Designing a minibinder against an actinomycete iron-sulfur family protein

A surface made mostly of loops poses an awkward chemical problem. Exposed backbone needs hydrogen-bond partners, oily side chains need cover, and charged groups give up their water reluctantly. This site, on a high potential iron-sulfur proteins family profile domain-containing protein from Actinomycetes, had all three, with a hydrophobic stretch near the N-terminus and loops that mixed arginines with acidic residues.

Target sequence: MAEELMLFGTPDVPRPEPPKESPGVRRTRRQAGLLAVGVHPLSVVLSSTLRLPEQAAPHDDRRAPGRRCGNCAFRRTNAWGYPKCAFGDGVRASHSAATECRAWWPGCTDHEWKEKADG

Starting minibinder, 90 residues long: QSIPEIEEYLEPDERDIFRSLVSFYKNNKGISKKDFVRIVHRQLREYFKEHGYDKEFLKNFIQGVQGEKGKSKTLEEFTEYLFDLFKELL

The two are predicted to dock like this:
Amino acid sequence: MAEELMLFGTPDVPRPEPPKESPGVRRTRRQAGLLAVGVHPLSVVLSSTLRLPEQAAPHDDRRAPGRRCGNCAFRRTNAWGYPKCAFGDGVRASHSAATECRAWWPGCTDHEWKEKADG
Amino acid sequence: QSIPEIEEYLEPDERDIFRSLVSFYKNNKGISKKDFVRIVHRQLREYFKEHGYDKEFLKNFIQGVQGEKGKSKTLEEFTEYLFDLFKELL
């Protein structure tokens, strides 16, 4: 096998074992489960359930247009460089990765379009 | 569009893969499209197999990177799209 140029890796890394579920993978799976039943993932830090409205973009087709956190005025980057939801003066943000707001997530009922979404 | 804007639509492990692709292109500027596609397609396929990433992961990753701007369905088509994207943006 001719290894011309390498896209990945380092020569001292052992052969990969089958993937084990890391805390980040577990979190992603939990978030996907919530989306599948119409619950916004940020609900995990709220006292009530934040449901996905009918107008939200589909969770299972990132190409489909519609309301998403990425085009929401409240998705803002904090001082540490992590995108969080600023709605409600920080009630939806914590230091946890669980509140890192994914741009592709369907928009919640509090969604507001970013000004000049096309530019 | 920009590389940071694309990354916002990717899950953390997808973002790591995408960043490796960006770095590969930057470190090998001048590479032909044919060589880029051959090398990257093979190594991505092997990487996905080694890490247990299935067809659904591939579909989501391609969608996350290309959005509505690309129509790639296969990994090879996607690597062709990536070359054109990187040549334009980088």

Every structure and effect described here was predicted computationally, not measured.

At the start, helices 2 and 3 of the binder gathered around the target's Leu5, Met6, Leu7 and Phe8. The binder's Glu8, Glu11 and Glu14 formed salt bridges with the target's Arg75, Arg102 and Arg62, respectively. Each mutant of the binder was compared with the parent sequence, meaning the best design up to that point.

Q63N, in helix 4, was computed to be favorable. The binder's Gln63 had only grazed target residues Asp61, Arg62 and Arg63. Asparagine, shorter by one methylene, settled against the first two and hydrogen-bonded to Asp61 and the backbone of Arg62. The shorter reach apparently put the same amide group where this loop could use it, and Asn63 was carried forward.

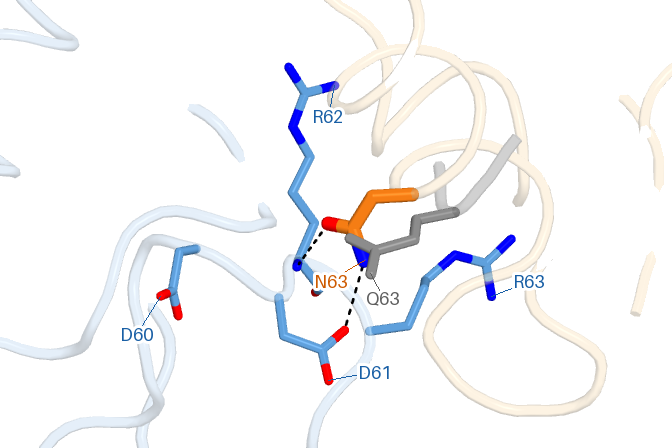
Q63N beside target residues Asp60 to Arg63, with the old side chain in gray, the new one in orange and the target's residues in blue. Throughout, dashed lines are the polar contacts of just the one model drawn; the discussion ignores those that don't recur across predictions.

In helix 2, S20H+L21I was expected to help, and it became the parent sequence. The binder's His20 kept serine's contact with target Phe8, reached the target's Val13 and Pro16, and hydrogen-bonded to the backbone of its Val13 and Pro14. Binder Ile21 lay against target Leu7, as leucine had. Elsewhere, binder Glu50 gained a salt bridge with target Arg15. Histidine's larger, polar ring offered a plausible explanation, though neither change was tried alone.

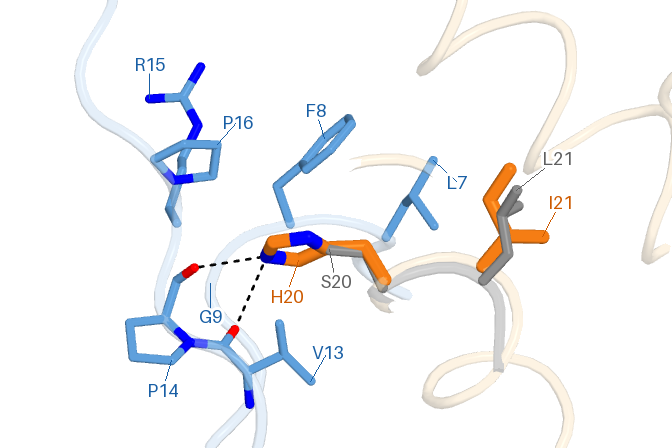
S20H+L21I with the target's Leu7, Phe8 and Val13 to Pro16.

The mutant E68K+S72A+T79V was computed to be strongly unfavorable. In the parent sequence, the binder's loop residue Glu68 sat close to the like-charged target Asp61, while its Ser72, in a loop, and Thr79, in helix 5, had no stable contact with the target. Lysine might have seemed a natural partner for that aspartate, but the mutant could not be placed reliably, leaving no contacts to explain the result.

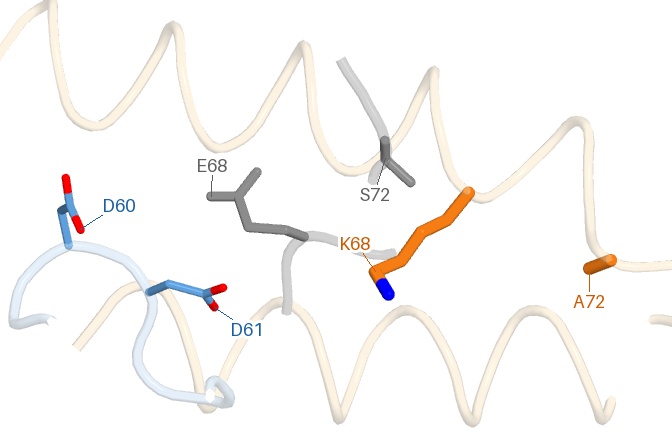
E68K and S72A laid onto the earlier design's pose, near target Asp60 and Asp61.

Without the charge reversal, S72A+T79V was still expected to hurt, though less severely. Neither binder position engaged the target before or after. Both changes removed a hydroxyl group, which might have mattered within the binder itself, but the interface offered no explanation.

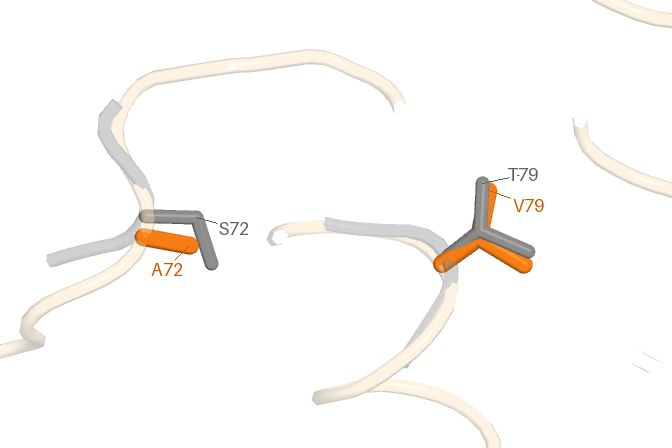
S72A+T79V, with no target residue near enough to draw.

T79V alone was also computed to be unfavorable. Valine has nearly the shape of threonine, with a methyl in place of the hydroxyl, and it likewise stayed clear of the target. The binder's Ile39 lost its packing against target Leu5, which suggested an indirect effect without showing how it arose.

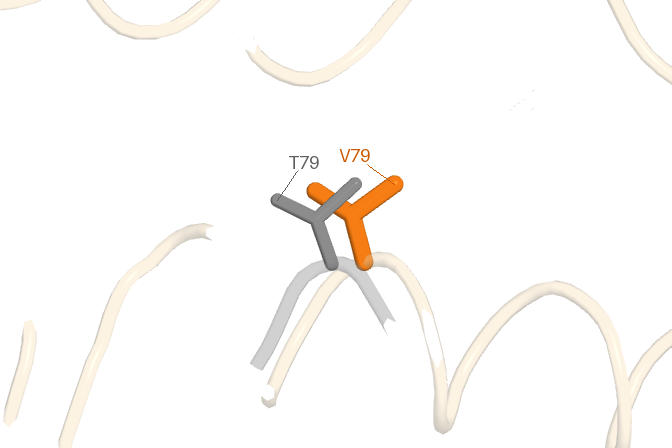
T79V in binder helix 5, with no target residue within drawing range.

Three changes in helix 3, V40F+R42N+H51I, were together expected to hurt. Binder Phe40 pressed against target Leu7, which valine had only brushed, and binder Ile51 extended histidine's contact with target Pro18 to Pro19. Replacing the binder's Arg42 with asparagine, however, removed a salt bridge to target Glu4. The added hydrophobic contact may have been too little to pay for the lost charge pair.

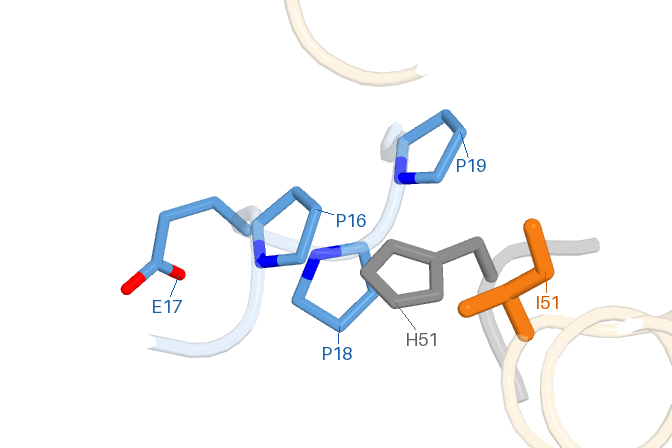
H51I beside the target's Pro16, Glu17, Pro18 and Pro19.

For N28H+G64Y, the computed effect was very unfavorable. The binder's Asn28, in helix 2, had lightly touched target Leu5, and its Gly64, in helix 4, had made a backbone hydrogen bond to target Arg63. No dependable arrangement emerged for the mutant. A tyrosine ring might have crowded the spot where glycine approached the target, but the histidine could also have contributed.

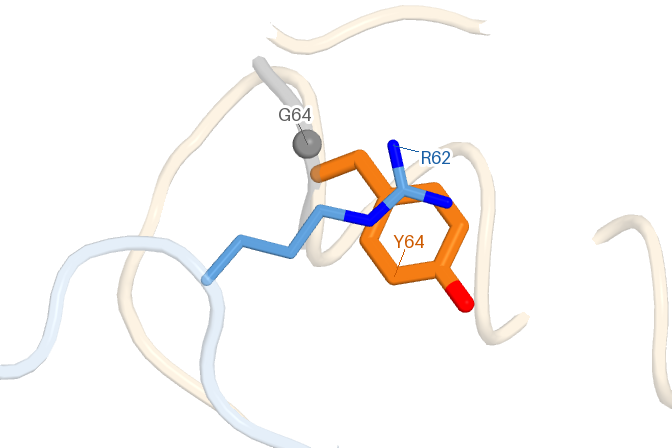
G64Y next to target Arg62.

R42H+N63T was expected to hurt considerably. Binder His42 failed to keep arginine's salt bridge with target Glu4. Binder Thr63 gave up asparagine's hydrogen bonds to target Asp61 and Arg62 and merely skimmed target Arg63. Histidine is shorter than arginine and mostly neutral, and threonine lacks an amide, so the mutant probably suffered from losing polar links in separate places at once.

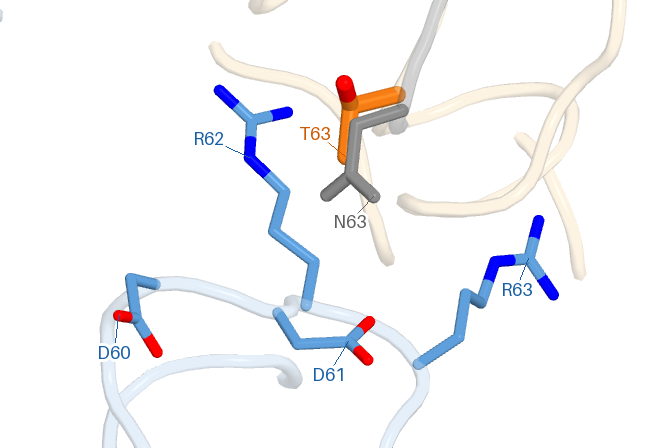
N63T with target Asp60, Asp61, Arg62 and Arg63.

The combination E11R+I39F+V40M was computed to be highly unfavorable, and its position on the target was uncertain. The binder's loop residue Glu11 had hydrogen-bonded to target Thr28 and Trp104 while pairing with target Arg102, so arginine there would presumably have faced a like charge. The other changes enlarged helix 3 side chains beside target Leu5 and Leu7, and their share could not be separated.

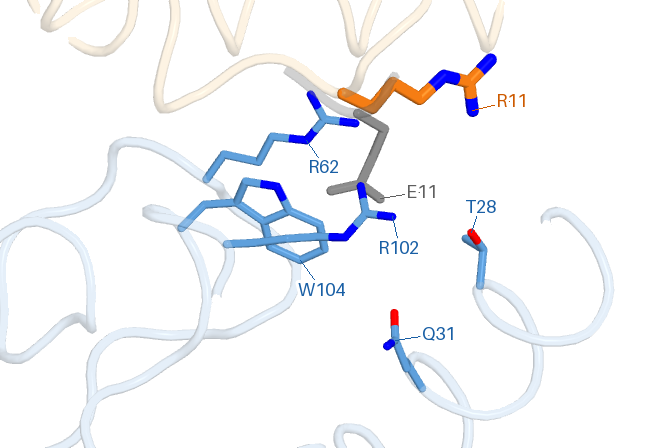
E11R among the target's Thr28, Gln31, Arg62, Arg102 and Trp104.

E8Q+R42H was expected to hurt. In helix 1, the binder's neutral Gln8 only brushed target Arg75, where glutamate had formed a salt bridge, and binder His42 again lost the bridge to target Glu4. A new backbone hydrogen bond from binder Val65 to target Arg63 apparently did not compensate. Charge seemed to matter at one or both of the changed positions.

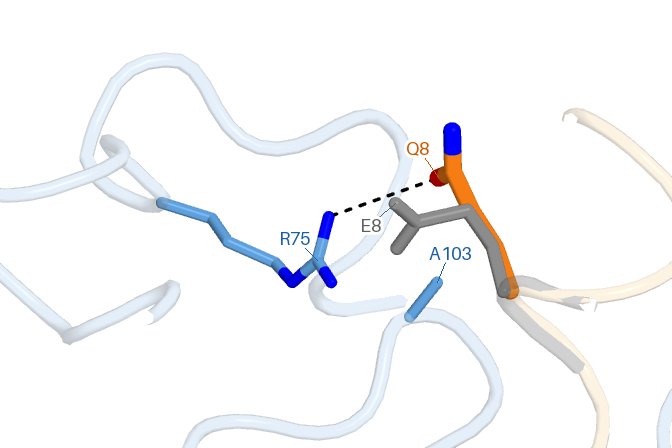
E8Q near target Arg75 and Ala103.

On its own, S72A was computed to be unfavorable. Neither serine nor alanine in this binder loop made lasting contact with the target, so the contacts left the result unexplained. The parent sequence still carried only Q63N+S20H+L21I.

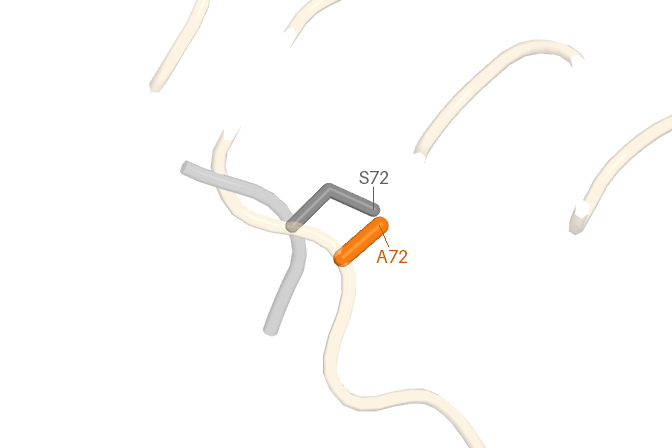
S72A in a binder loop, with no target residue close enough to show.

E68K+T79V+F83Y was expected to help, and all three changes were kept. Where binder Glu68 had faced a like charge, Lys68 formed a salt bridge with target Asp60 and a backbone hydrogen bond to target Asp61. The binder's Asn63 traded its bond to target Asp61 for one to the backbone of Asp60, its Gly64 let go of a bond to target Arg63, and its Phe57 met target Val25. Binder Val79 and Tyr83, in helix 5, stayed off the interface.

Better charge matching was the most visible gain, but context evidently mattered. E68K and T79V had also appeared in a strongly unfavorable mutant, with S72A in place of F83Y, and the contacts did not explain that difference.

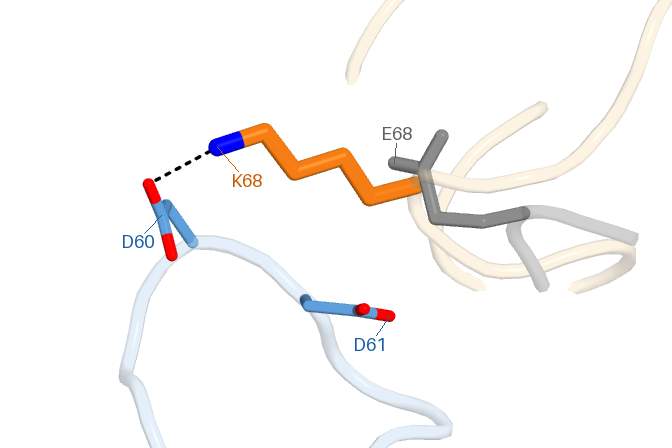
E68K beside target Asp60 and Asp61.

Against this new parent sequence, V22I+K68P was computed to be strongly unfavorable, with no trustworthy placement on the target. Binder Val22, in helix 2, had made no regular contact. Proline at binder position 68 removed the charge that had paired with target Asp60 and would have constrained the loop's backbone, making it the likelier cause.

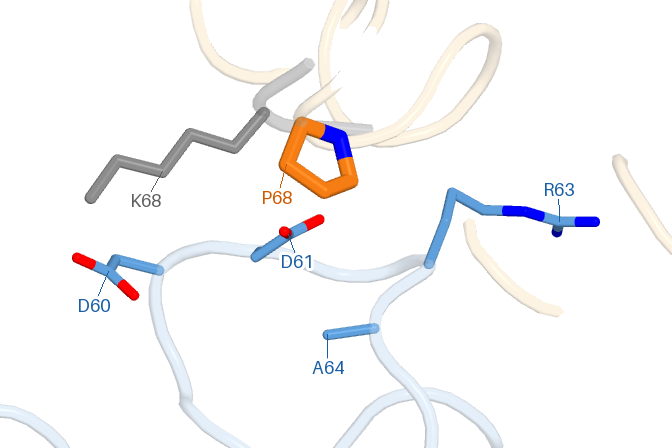
K68P laid onto the earlier design's pose, with target Asp60, Asp61, Arg63 and Ala64.

The single change K68L was expected to hurt badly, and it too left the complex poorly defined. Leucine offered a hydrocarbon chain but no charge for the target's Asp60 and Asp61. In this background, the result supported the inference that lysine's positive tip was valuable beside the acidic pair.

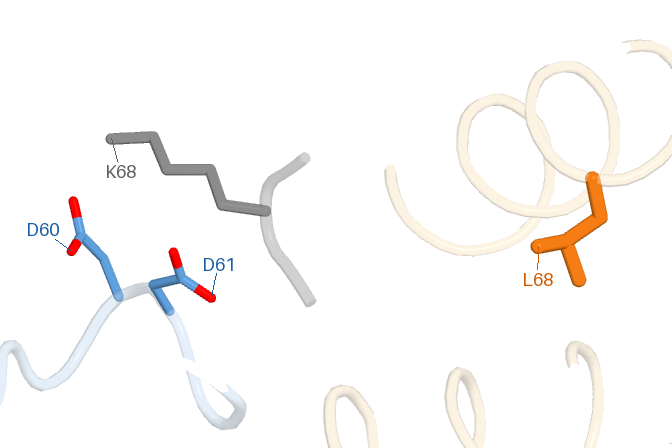
K68L laid onto the earlier design's pose, next to target Asp60 and Asp61.

F24W+N60E was computed to be favorable and was carried forward. In helix 2, binder Trp24 kept phenylalanine's packing against target Leu5 and Leu7, gave up Met6, and added a hydrogen bond to the backbone of target Leu5. Its indole NH supplied a donor that phenylalanine lacks. In helix 4, binder Glu60 turned asparagine's glancing contact with target Arg62 into a salt bridge. Either change, or both, could have produced the gain.

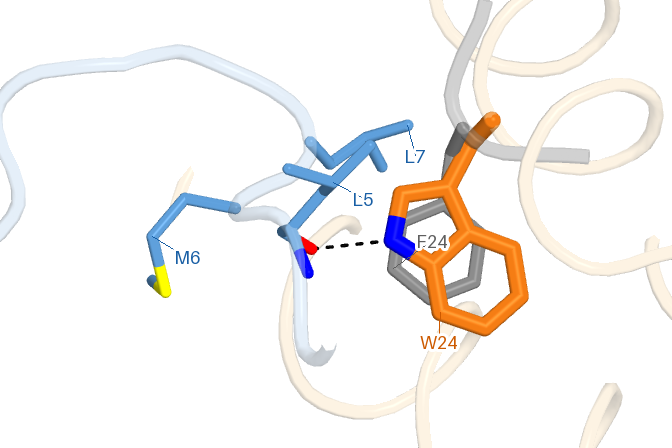
F24W against the target's Leu5, Met6 and Leu7.

N63R was expected to hurt a great deal. In the parent sequence, binder Asn63 hydrogen-bonded to the backbone of target Asp60 and Arg62, whereas the arginine mutant had no reliable placement. Arginine was probably too long for this niche, and it brought positive charge near the target's Arg62 and Arg63. Together with the glutamine and threonine versions, it pointed to a preference for a short amide.

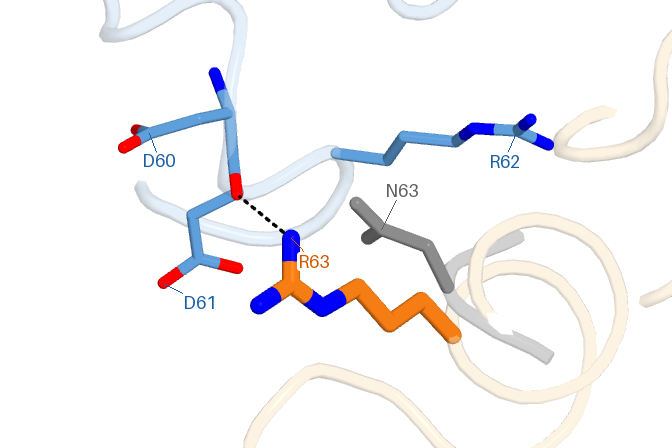
N63R with target Asp60, Asp61 and Arg62.

The computed effect of Q1E+Y9A was sharply unfavorable. The binder's N-terminal Gln1 had scarcely reached target Arg63, but its Tyr9, in helix 1, had rested on target Ala103 and Trp104 and made a backbone hydrogen bond to target Arg62. The mutant could not be positioned with confidence. Loss of the aromatic ring seemed the more likely cause, although it was not tested alone.

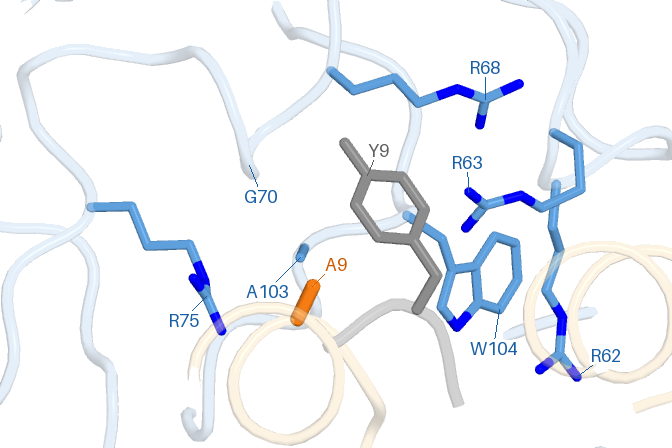
Y9A laid onto the earlier design's pose, among target residues including Arg62, Ala103 and Trp104.

E11Q+G64S was expected to hurt. Binder Gln11 kept the hydrogen bond to target Thr28 but lost the salt bridge to target Arg102 and the contacts with target Trp104. Binder Ser64 gained a hydrogen bond to target Arg62 as binder Tyr9 lost its own, and binder Arg15 paired with target Glu100. These gains apparently fell short of replacing what the carboxylate had provided, though the serine may have had its own cost.

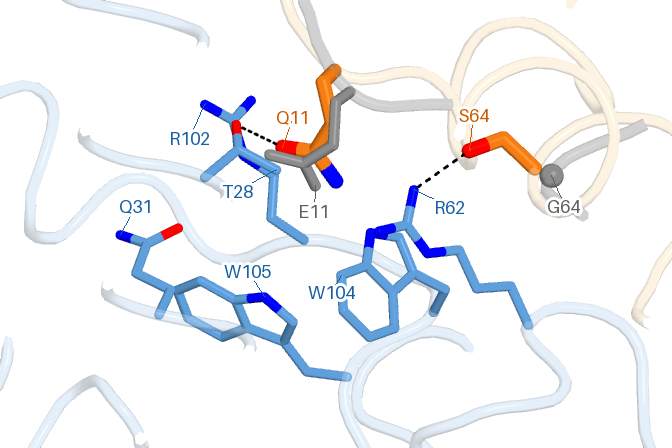
E11Q+G64S with target residues including Thr28, Arg62, Arg102 and Trp104.

E8A+Y9G+N28R was computed to be very unfavorable and gave no convincing complex. It removed both the binder acid that had paired with target Arg75 and the ring that had lain against target Ala103 and Trp104. Glycine may also have loosened helix 1. Binder Asn28 had no persistent contact in the parent sequence, and the part played by arginine there remained unclear.

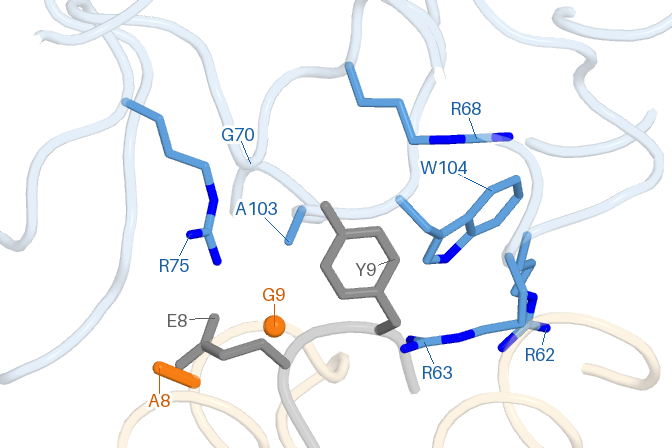
Y9G and E8A laid onto the earlier design's pose, near target residues including Arg62, Arg75, Ala103 and Trp104.

The best design overall therefore carried S20H+L21I+F24W+N60E+Q63N+E68K+T79V+F83Y. It was computed to be far more favorable than the start, and its interface was predicted with confidence.

Final sequence: QSIPEIEEYLEPDERDIFRHIVSWYKNNKGISKKDFVRIVHRQLREYFKEHGYDKEFLKEFINGVQGKKGKSKTLEEFVEYLYDLFKELL

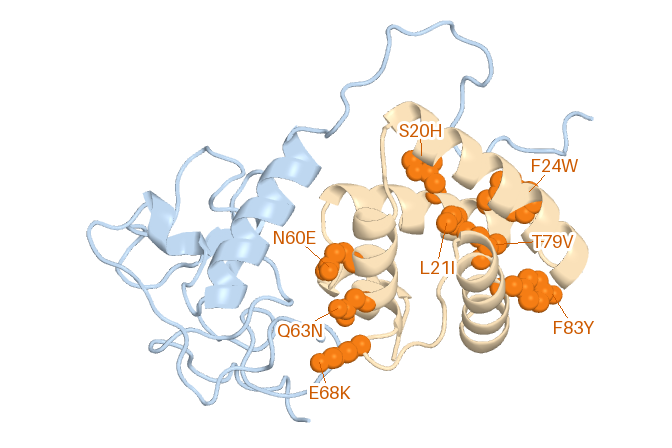
The whole final complex, with the target in pale blue, the binder in pale orange and side chains that differ from the start as orange spheres.

Along the target's Leu5 to Phe8 stretch, the predictions favored hydrophobic cover combined with hydrogen bonds to the backbone. The binder's His20, Ile21, Leu44 and Tyr47 supplied packing, while its Trp24 and Gln43 did both jobs. A separate patch, the target's Ala103 and Trp104, appeared to suit an aromatic ring at binder position 9.

Around the target's arginines, the predictions favored acids: binder Glu8 for target Arg75, Glu11 for Arg102, Glu14 and Glu60 for Arg62, Glu50 for Arg15, and Asp54 for Arg29. The target's Asp60 and Asp61 were best matched by the opposite charge, a lysine at binder position 68, with the short amide of binder Asn63 bonding to the backbone of the same loop.

The clearest things to avoid were arginine at binder position 63 and leucine at 68. Mutants that removed the binder's Glu8, Tyr9, Glu11, Arg42 or Gly64 also fared poorly, though always with other changes present, and even Ser72, away from the interface, was better retained. Overall, the predictions favored a binder that covered the oily stretch, offered hydrogen bonds to exposed backbone and met each charged patch with the opposite charge.